Side-chain replacements in a minibinder for a bacterial DOG1 domain-containing protein

Target, the DOG1 domain-containing protein: MDGAVVERLRALHPETTASLLATEAEAAASTDPSILQLCHHRLAHMLGGEVSSPATAVDPAKLAALDSWWDSPLFTDAERAHLAFTEQYVLSVGSISDADVDKLLEFGSPRQVYDFVNALFVMDQVQRLEMVARVVL

Starting binder: MYRRAIRYVAAIYELARELLEEYVEDDRTDEEAFRKFLERLQKINVFVRKFYKYFKELFSEDDIEITEEQYEELREEMREGLRELRES

Predicted structure:
């Protein structure tokens, strides 16, 4: 989350801000950082925004290709599966199918998939909150 | 299989996301309204994290499939809790 936005949120409600930052850090530590950063960037772009934090674990060439990831040879099958899941999550969580989950399970344990889905939600929440805060504050 | 539990967690996150979107749809623009929204958001996050940790304890590294009864019970508890959060 952008530092200026964080400071404005902290001034407004310090307890909630501290809790959100701790939750974001915990989620980022729970799963593969490169896959999560790719999915966070795709999610932010689908929401009409951008990721404010540095992309420390992702190849810049992959970020540049992310808008058309389905047509790019740069992405592994694991990355493709997680990006597809992310798009379905953003468009309609209720339409996530067993097949979508099974595809993630090809690349991780049920525990790892569960941690990724939680981390994706946290990134979604943080992204949306930042976008609202930029308008309201 | 764990895919039902994963889909259930995603559905919980959808409900929490809907509550965030309700704030945006209310067209609230003043700082005091946003402060109250942040308090509500914290309650939602505490609730969601409680269920995330609970489901995580049901899964070991390799492992425990949630029964249909456990799934429906947790889903019912989640819906009831979120309704209470919406009313507060």
């Amino acid at each position: 989350m952008d530092g200026a936005v964080v400071e404005r949120l902290r001034a407004l409600h310090p307890e909630t801000t501290a809790s959100l930052l701790a939750t974001e850090a915990e989620a980022a530590a729970s799963t593969d950082p490169s896959i999560l950063q790719l999915c966070h960037h795709r999610l932010a772009h689908m929401l009409g925004g951008e990721v404010s934090s540095p992309a420390t674990a992702v190849d810049p060439a992959k970020l540049a290709a992310l808008d058309s990831w389905w047509d790019s040879p740069l992405f592994t099958d694991a990355e493709r599966a997680h990006l597809a899941f992310t798009e379905q999550y953003v468009l309609s969580v209720g339409s996530i199918s067993d097949a979508d989950v099974d595809k993630l399970l090809e690349f991780g344990s049920p525990r790892q998939v569960y941690d990724f889905v939680n981390a994706l939600f946290v990134m979604d929440q943080v992204q949306r909150l930042e976008m609202v805060a930029r308008v309201v504050l | 299989m764990y895919r039902r539990a994963i889909r259930y967690v995603a559905a919980i996150y959808e409900l929490a996301r809907e509550l965030l979107e309700e704030y945006v749809e209310d067209d609230r623009t003043d700082e005091e309204a946003f402060r109250k929204f942040l308090e509500r958001l914290q309650k939602i996050n505490v609730f969601v994290r409680k269920f995330y940790k609970y489901f995580k304890e049901l899964f070991s590294e390799d492992d425990i499939e949630i029964t249909e009864e456990q799934y429906e019970e947790l889903r019912e508890e989640m819906r009831e809790g979120l309704r209470e959060l919406r009313e507060s």

All structures and effects described here come from computation, not from experiment.

1. Were the starting binder, the first template, to take on R3H + R28M, the predicted result would be a loss of binding. In helix 1, R3 forms a salt bridge with target D102, which a short, mostly neutral histidine probably cannot match. Loop residue R28 only grazes target V136. The mutant cannot be placed reliably, so its contacts are unknown.

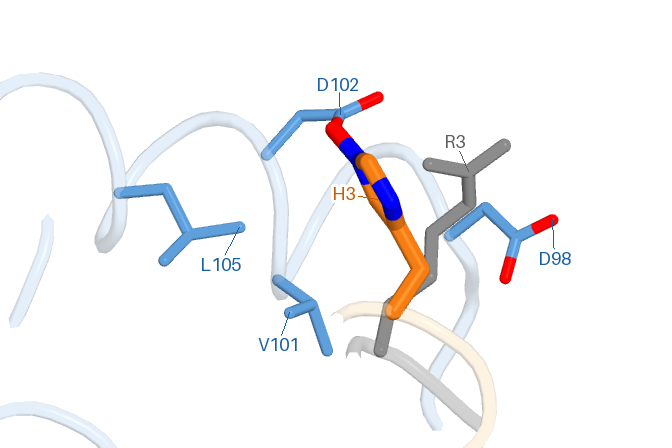
R3H near target D98, V101 and D102, with the old side chain gray, the new one orange and target residues blue. Each close-up shows one of several predicted models, with close polar atoms joined by dashes; the text goes by what most predictions agree on, which may be fewer bonds.

2. The sequence containing R3P + E31M is predicted to bind much more loosely, with no dependable docking position. Proline removes the charge facing target D102 and may disturb helix 1. Its effect cannot be separated from that of replacing E31, which touches target L12 from helix 2.

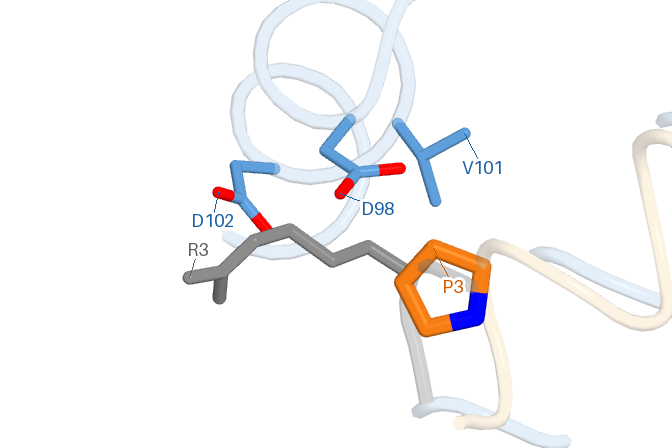
R3P near target D98, V101 and D102.

3. Here R17E + Y52H lowers predicted binding. E17 forms a salt bridge with target R128, but R17's bonds to target D124 and the Y89 backbone disappear, as does binder E21's bridge to R128. In helix 2, H52 stays against target Y114 and N118 but lacks tyrosine's hydrogen bond to D115. These losses may outweigh the new charge pair.

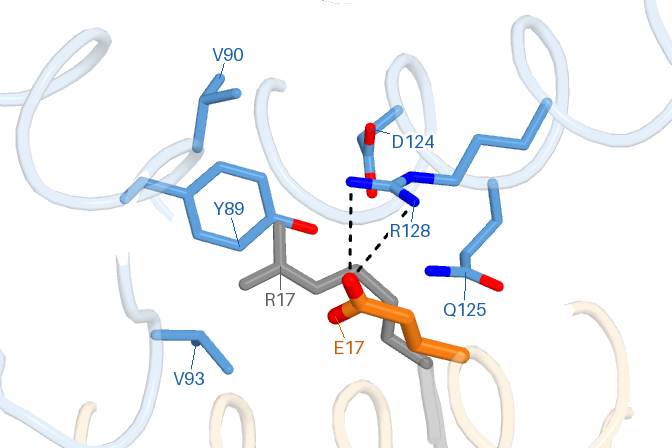
R17E near target Y89, D124 and R128.

4. Under Y13L + L38N, computed affinity moves sharply downward, and the binder's placement becomes uncertain. Y13 lies against target V117 and F121 and hydrogen-bonds to N118, a bond leucine cannot make. L38 rests against target L9, L12 and H13, a largely nonpolar patch that probably suits asparagine poorly.

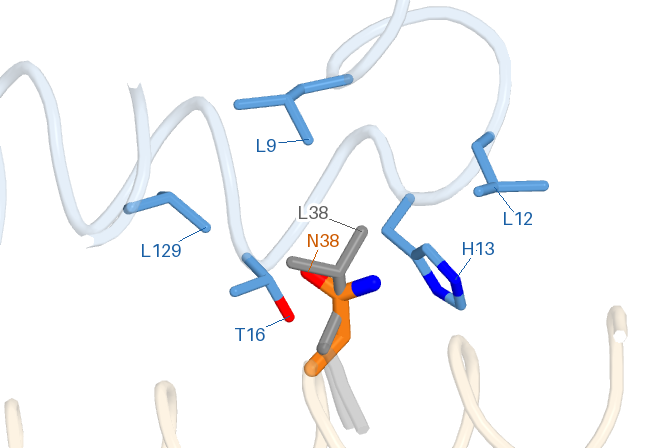
L38N near target L9, L12 and H13.

5. R3Y + A10F + E57A against the template is roughly a predicted tie. Y3 trades the salt bridge with target D102 for a hydrogen bond and reaches L105. F10 fills space beside target F85, V93, I96 and V117, while position 57 makes no lasting contact. The added packing may offset the lost charge, but the template is unchanged.

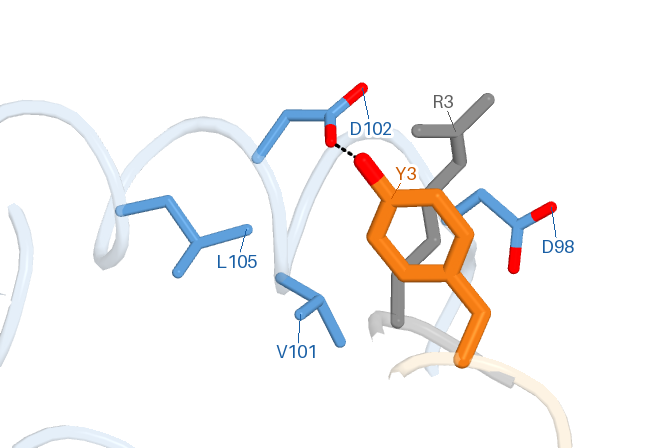
R3Y near target D98, V101, D102 and L105.

6. Were the binder to take on Y13K + R17E, the expected result would be a large loss of binding. The pair removes both the ring lying against target V117 and F121 and the arginine bridging to D124. No trustworthy arrangement emerges to show what the new side chains do.

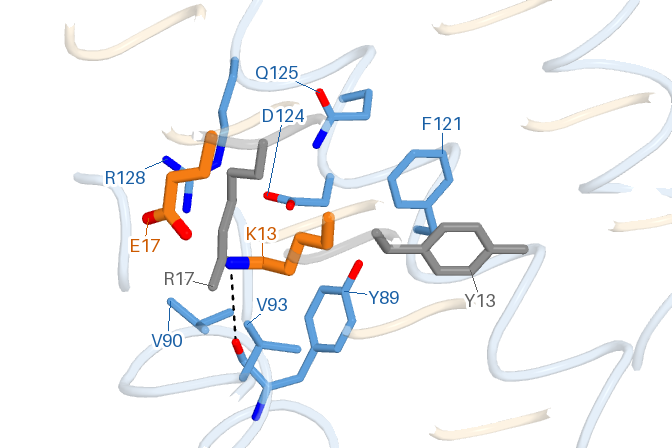
Y13K + R17E near target Y89, F121, D124 and R128.

7. The sequence containing Y13K + R35V is predicted to bind about as tightly as the template and is not adopted. K13 lies along target V93 and F121 and takes over R17's hydrogen bond to the target Y89 backbone, though it nears the like charge of R128. V35 touches target L12 without arginine's backbone hydrogen bond. Lysine can therefore be accommodated at position 13.

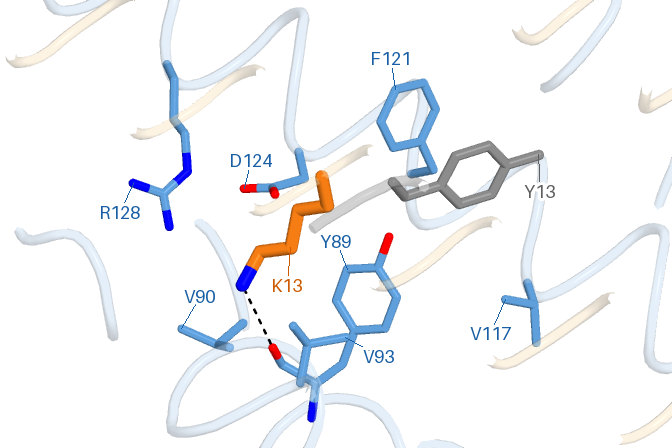
Y13K near target Y89, V93, F121 and R128.

8. Here L20F + E39D raises predicted binding, and the mutant becomes the template. In helix 1, F20 keeps leucine's contact with target R128 and extends to L129, while the shorter D39 only brushes target H13. Binder Y13 gains target Y89 but loses its bond to N118. The ring's wider nonpolar coverage is a plausible cause, though neither replacement is tested alone.

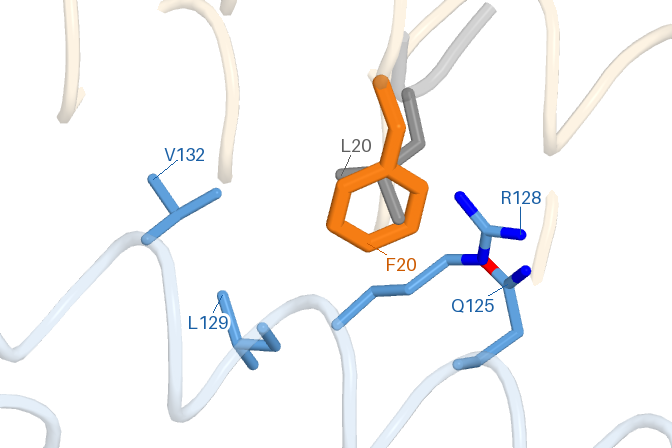
L20F near target R128, L129 and V132.

9. Under L41T + F59L + E61L, modelled affinity falls steeply, leaving no well-defined complex. Threonine offers less nonpolar surface than L41 presents to target L129. In the loop after helix 2, leucine removes the ring lying against target Y114, while E61 has little contact to lose. The first two replacements are the likelier causes.

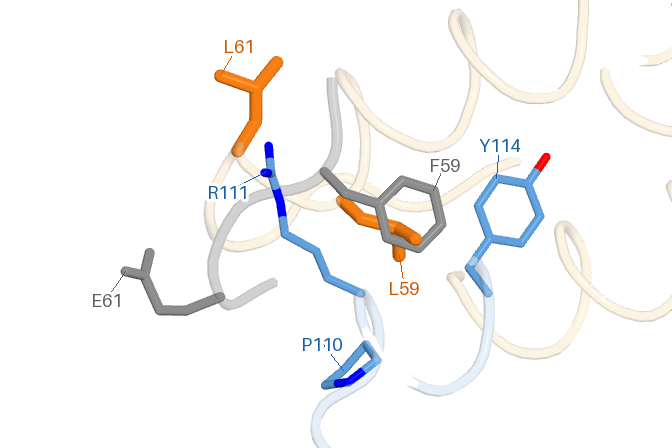
F59L + E61L near target P110, R111 and Y114.

10. F34N + Q42H against the template gives the predicted advantage to the template. From helix 2, F34 spans target L9, L12, L129, V132, A133, V136 and L137, whereas N34 retains only L137. H42 also loses glutamine's hydrogen bond to target S19. Vacating so broad a hydrophobic patch probably accounts for much of the decline.

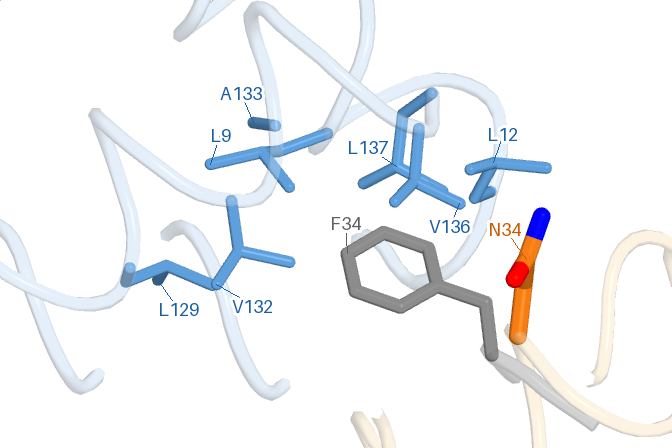
F34N near target L9, L12, V136 and L137.

11. Were the binder to take on A16N + F59W, the predicted result would be an improvement in binding. N16 keeps alanine's contact with target F121 and adds a hydrogen bond to Q125. The larger W59 ring covers target P110 and R111 as well as Y114. Either gain may contribute, and both replacements enter the template.

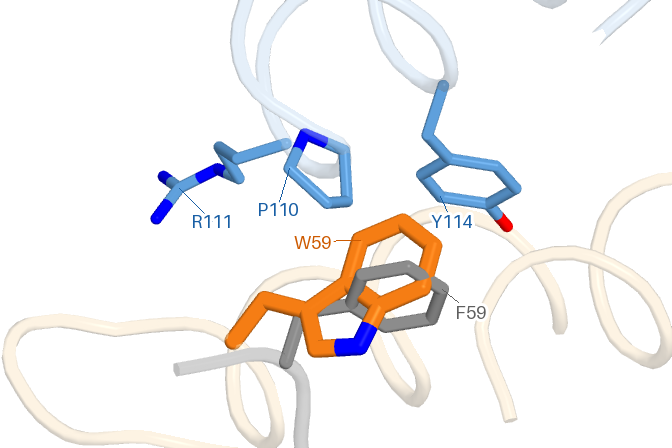
F59W near target P110, R111 and Y114.

12. The sequence containing Y13K + R17E is predicted to bind much more tightly and becomes the template. K13 keeps tyrosine's contacts with target Y89, V93 and F121 and hydrogen-bonds to the Y89 backbone. E17 forms a salt bridge with target R128, perhaps easing that residue's repulsion of K13.

The same pair fares badly in mutant 6, before the template acquires N16, F20, D39 and W59. With those present, Y13 and R17 have already lost their polar bonds to the target, so replacing them probably costs less.

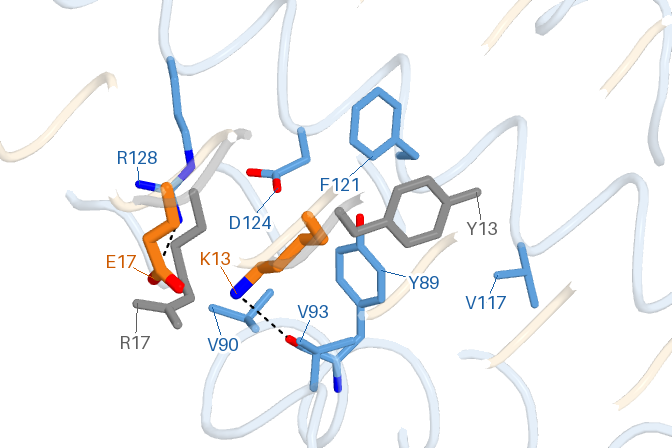
Y13K + R17E near target Y89, V93, F121 and R128.

13. Here V9N + A10N + Q42G raises computed binding, and all three are carried forward. N9 keeps target V117 but loses F121, N10 still touches target V93, and G42 gives up the bond to target S19. These contacts do not explain the gain. Removing glutamine may make room for binder N45, which now rests against S19.

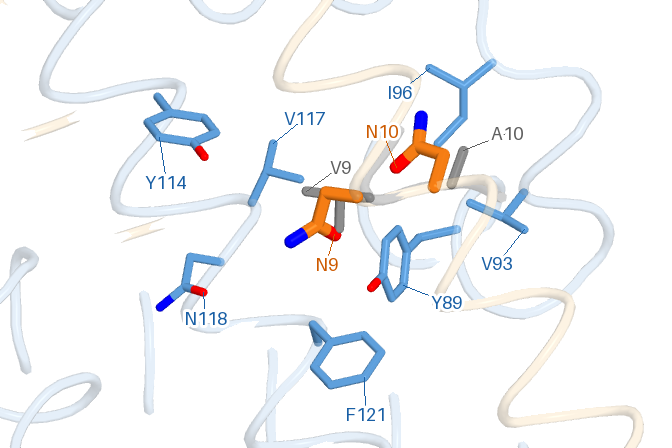
V9N + A10N near target V93, V117 and F121.

14. Under F51H + L82D, predicted affinity moves far downward. Position 51 only skims target Y114 with either side chain, and position 82, in helix 3, has no persistent target contact. Binder W59 loses target P110, but the interface offers little other explanation. Replacing two hydrophobic residues with polar ones may weaken the binder's own fold.

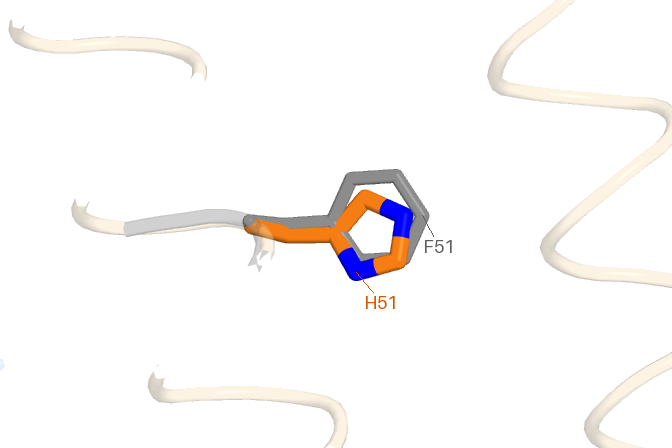
F51H, with no target residue close enough to be drawn.

15. F20Y + R49I against the template leaves the template ahead in predicted binding. Y20 retains the ring's contacts and adds hydrogen bonds to target Q125 and L129, but binder N45 loses its own bond to Q125. I49 touches target T23 yet cannot replace arginine's salt bridge with E26. The new bonds apparently fail to repay these losses.

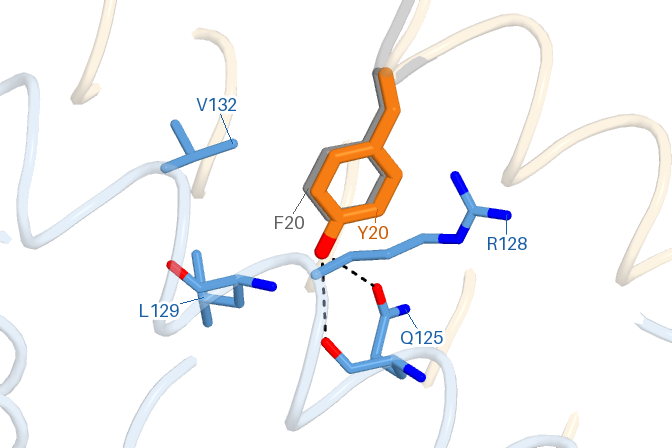
F20Y near target Q125, R128, L129 and V132.

16. Were the binder to take on R35V + N45S + F55I, the expected result would be a loss of binding. N45 hydrogen-bonds to target S19, T23 and Q125, which the shorter serine scarcely reaches. V35 drops the bond to the target L12 backbone, and I55 still touches target Y114. Since R35V also appears in the neutral mutant 7, the lost asparagine network is the likelier cause.

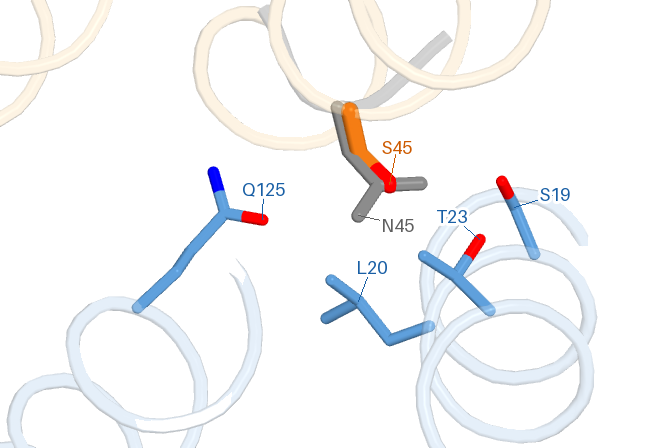
N45S near target S19, T23 and Q125.

The best design is mutant 13, which carries V9N + A10N + Y13K + A16N + R17E + L20F + E39D + Q42G + F59W. Its interface is modelled with confidence, and it is predicted to bind far better than the starting binder.

Final binder: MYRRAIRYNNAIKELNEELFEEYVEDDRTDEEAFRKFLDRLGKINVFVRKFYKYFKELWSEDDIEITEEQYEELREEMREGLRELRES

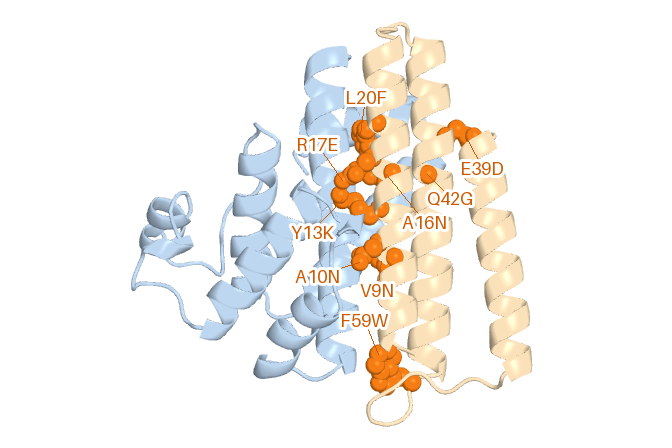
The whole final complex, with the target pale blue, the binder pale orange and side chains that differ from the start as orange spheres.

For this target, the predictions favor large nonpolar side chains at two sites. Binder F20, F34, L38 and L41 cover the patch around target L9, L12, L129 and V136, while Y52, F55 and W59 gather around target Y114.

Between these sites, they favor polar groups with enough reach: binder K13 to the target Y89 backbone, N16 to target Q125, and N45 to target S19, T23 and Q125. Complementary charges complete the interface, with binder R3 and R7 facing target D98 and D102, E17 facing R128, R49 facing E26, and K56 facing D115.

The predictions argue against small polar residues at binder positions 34, 38 and 41, histidine or proline at 3, shorter side chains at 45 and 59, and polar replacements of F51 and L82 together. These lessons are inferred from combined replacements, and they depend on context: K13 with E17 is favored only after other positions have changed.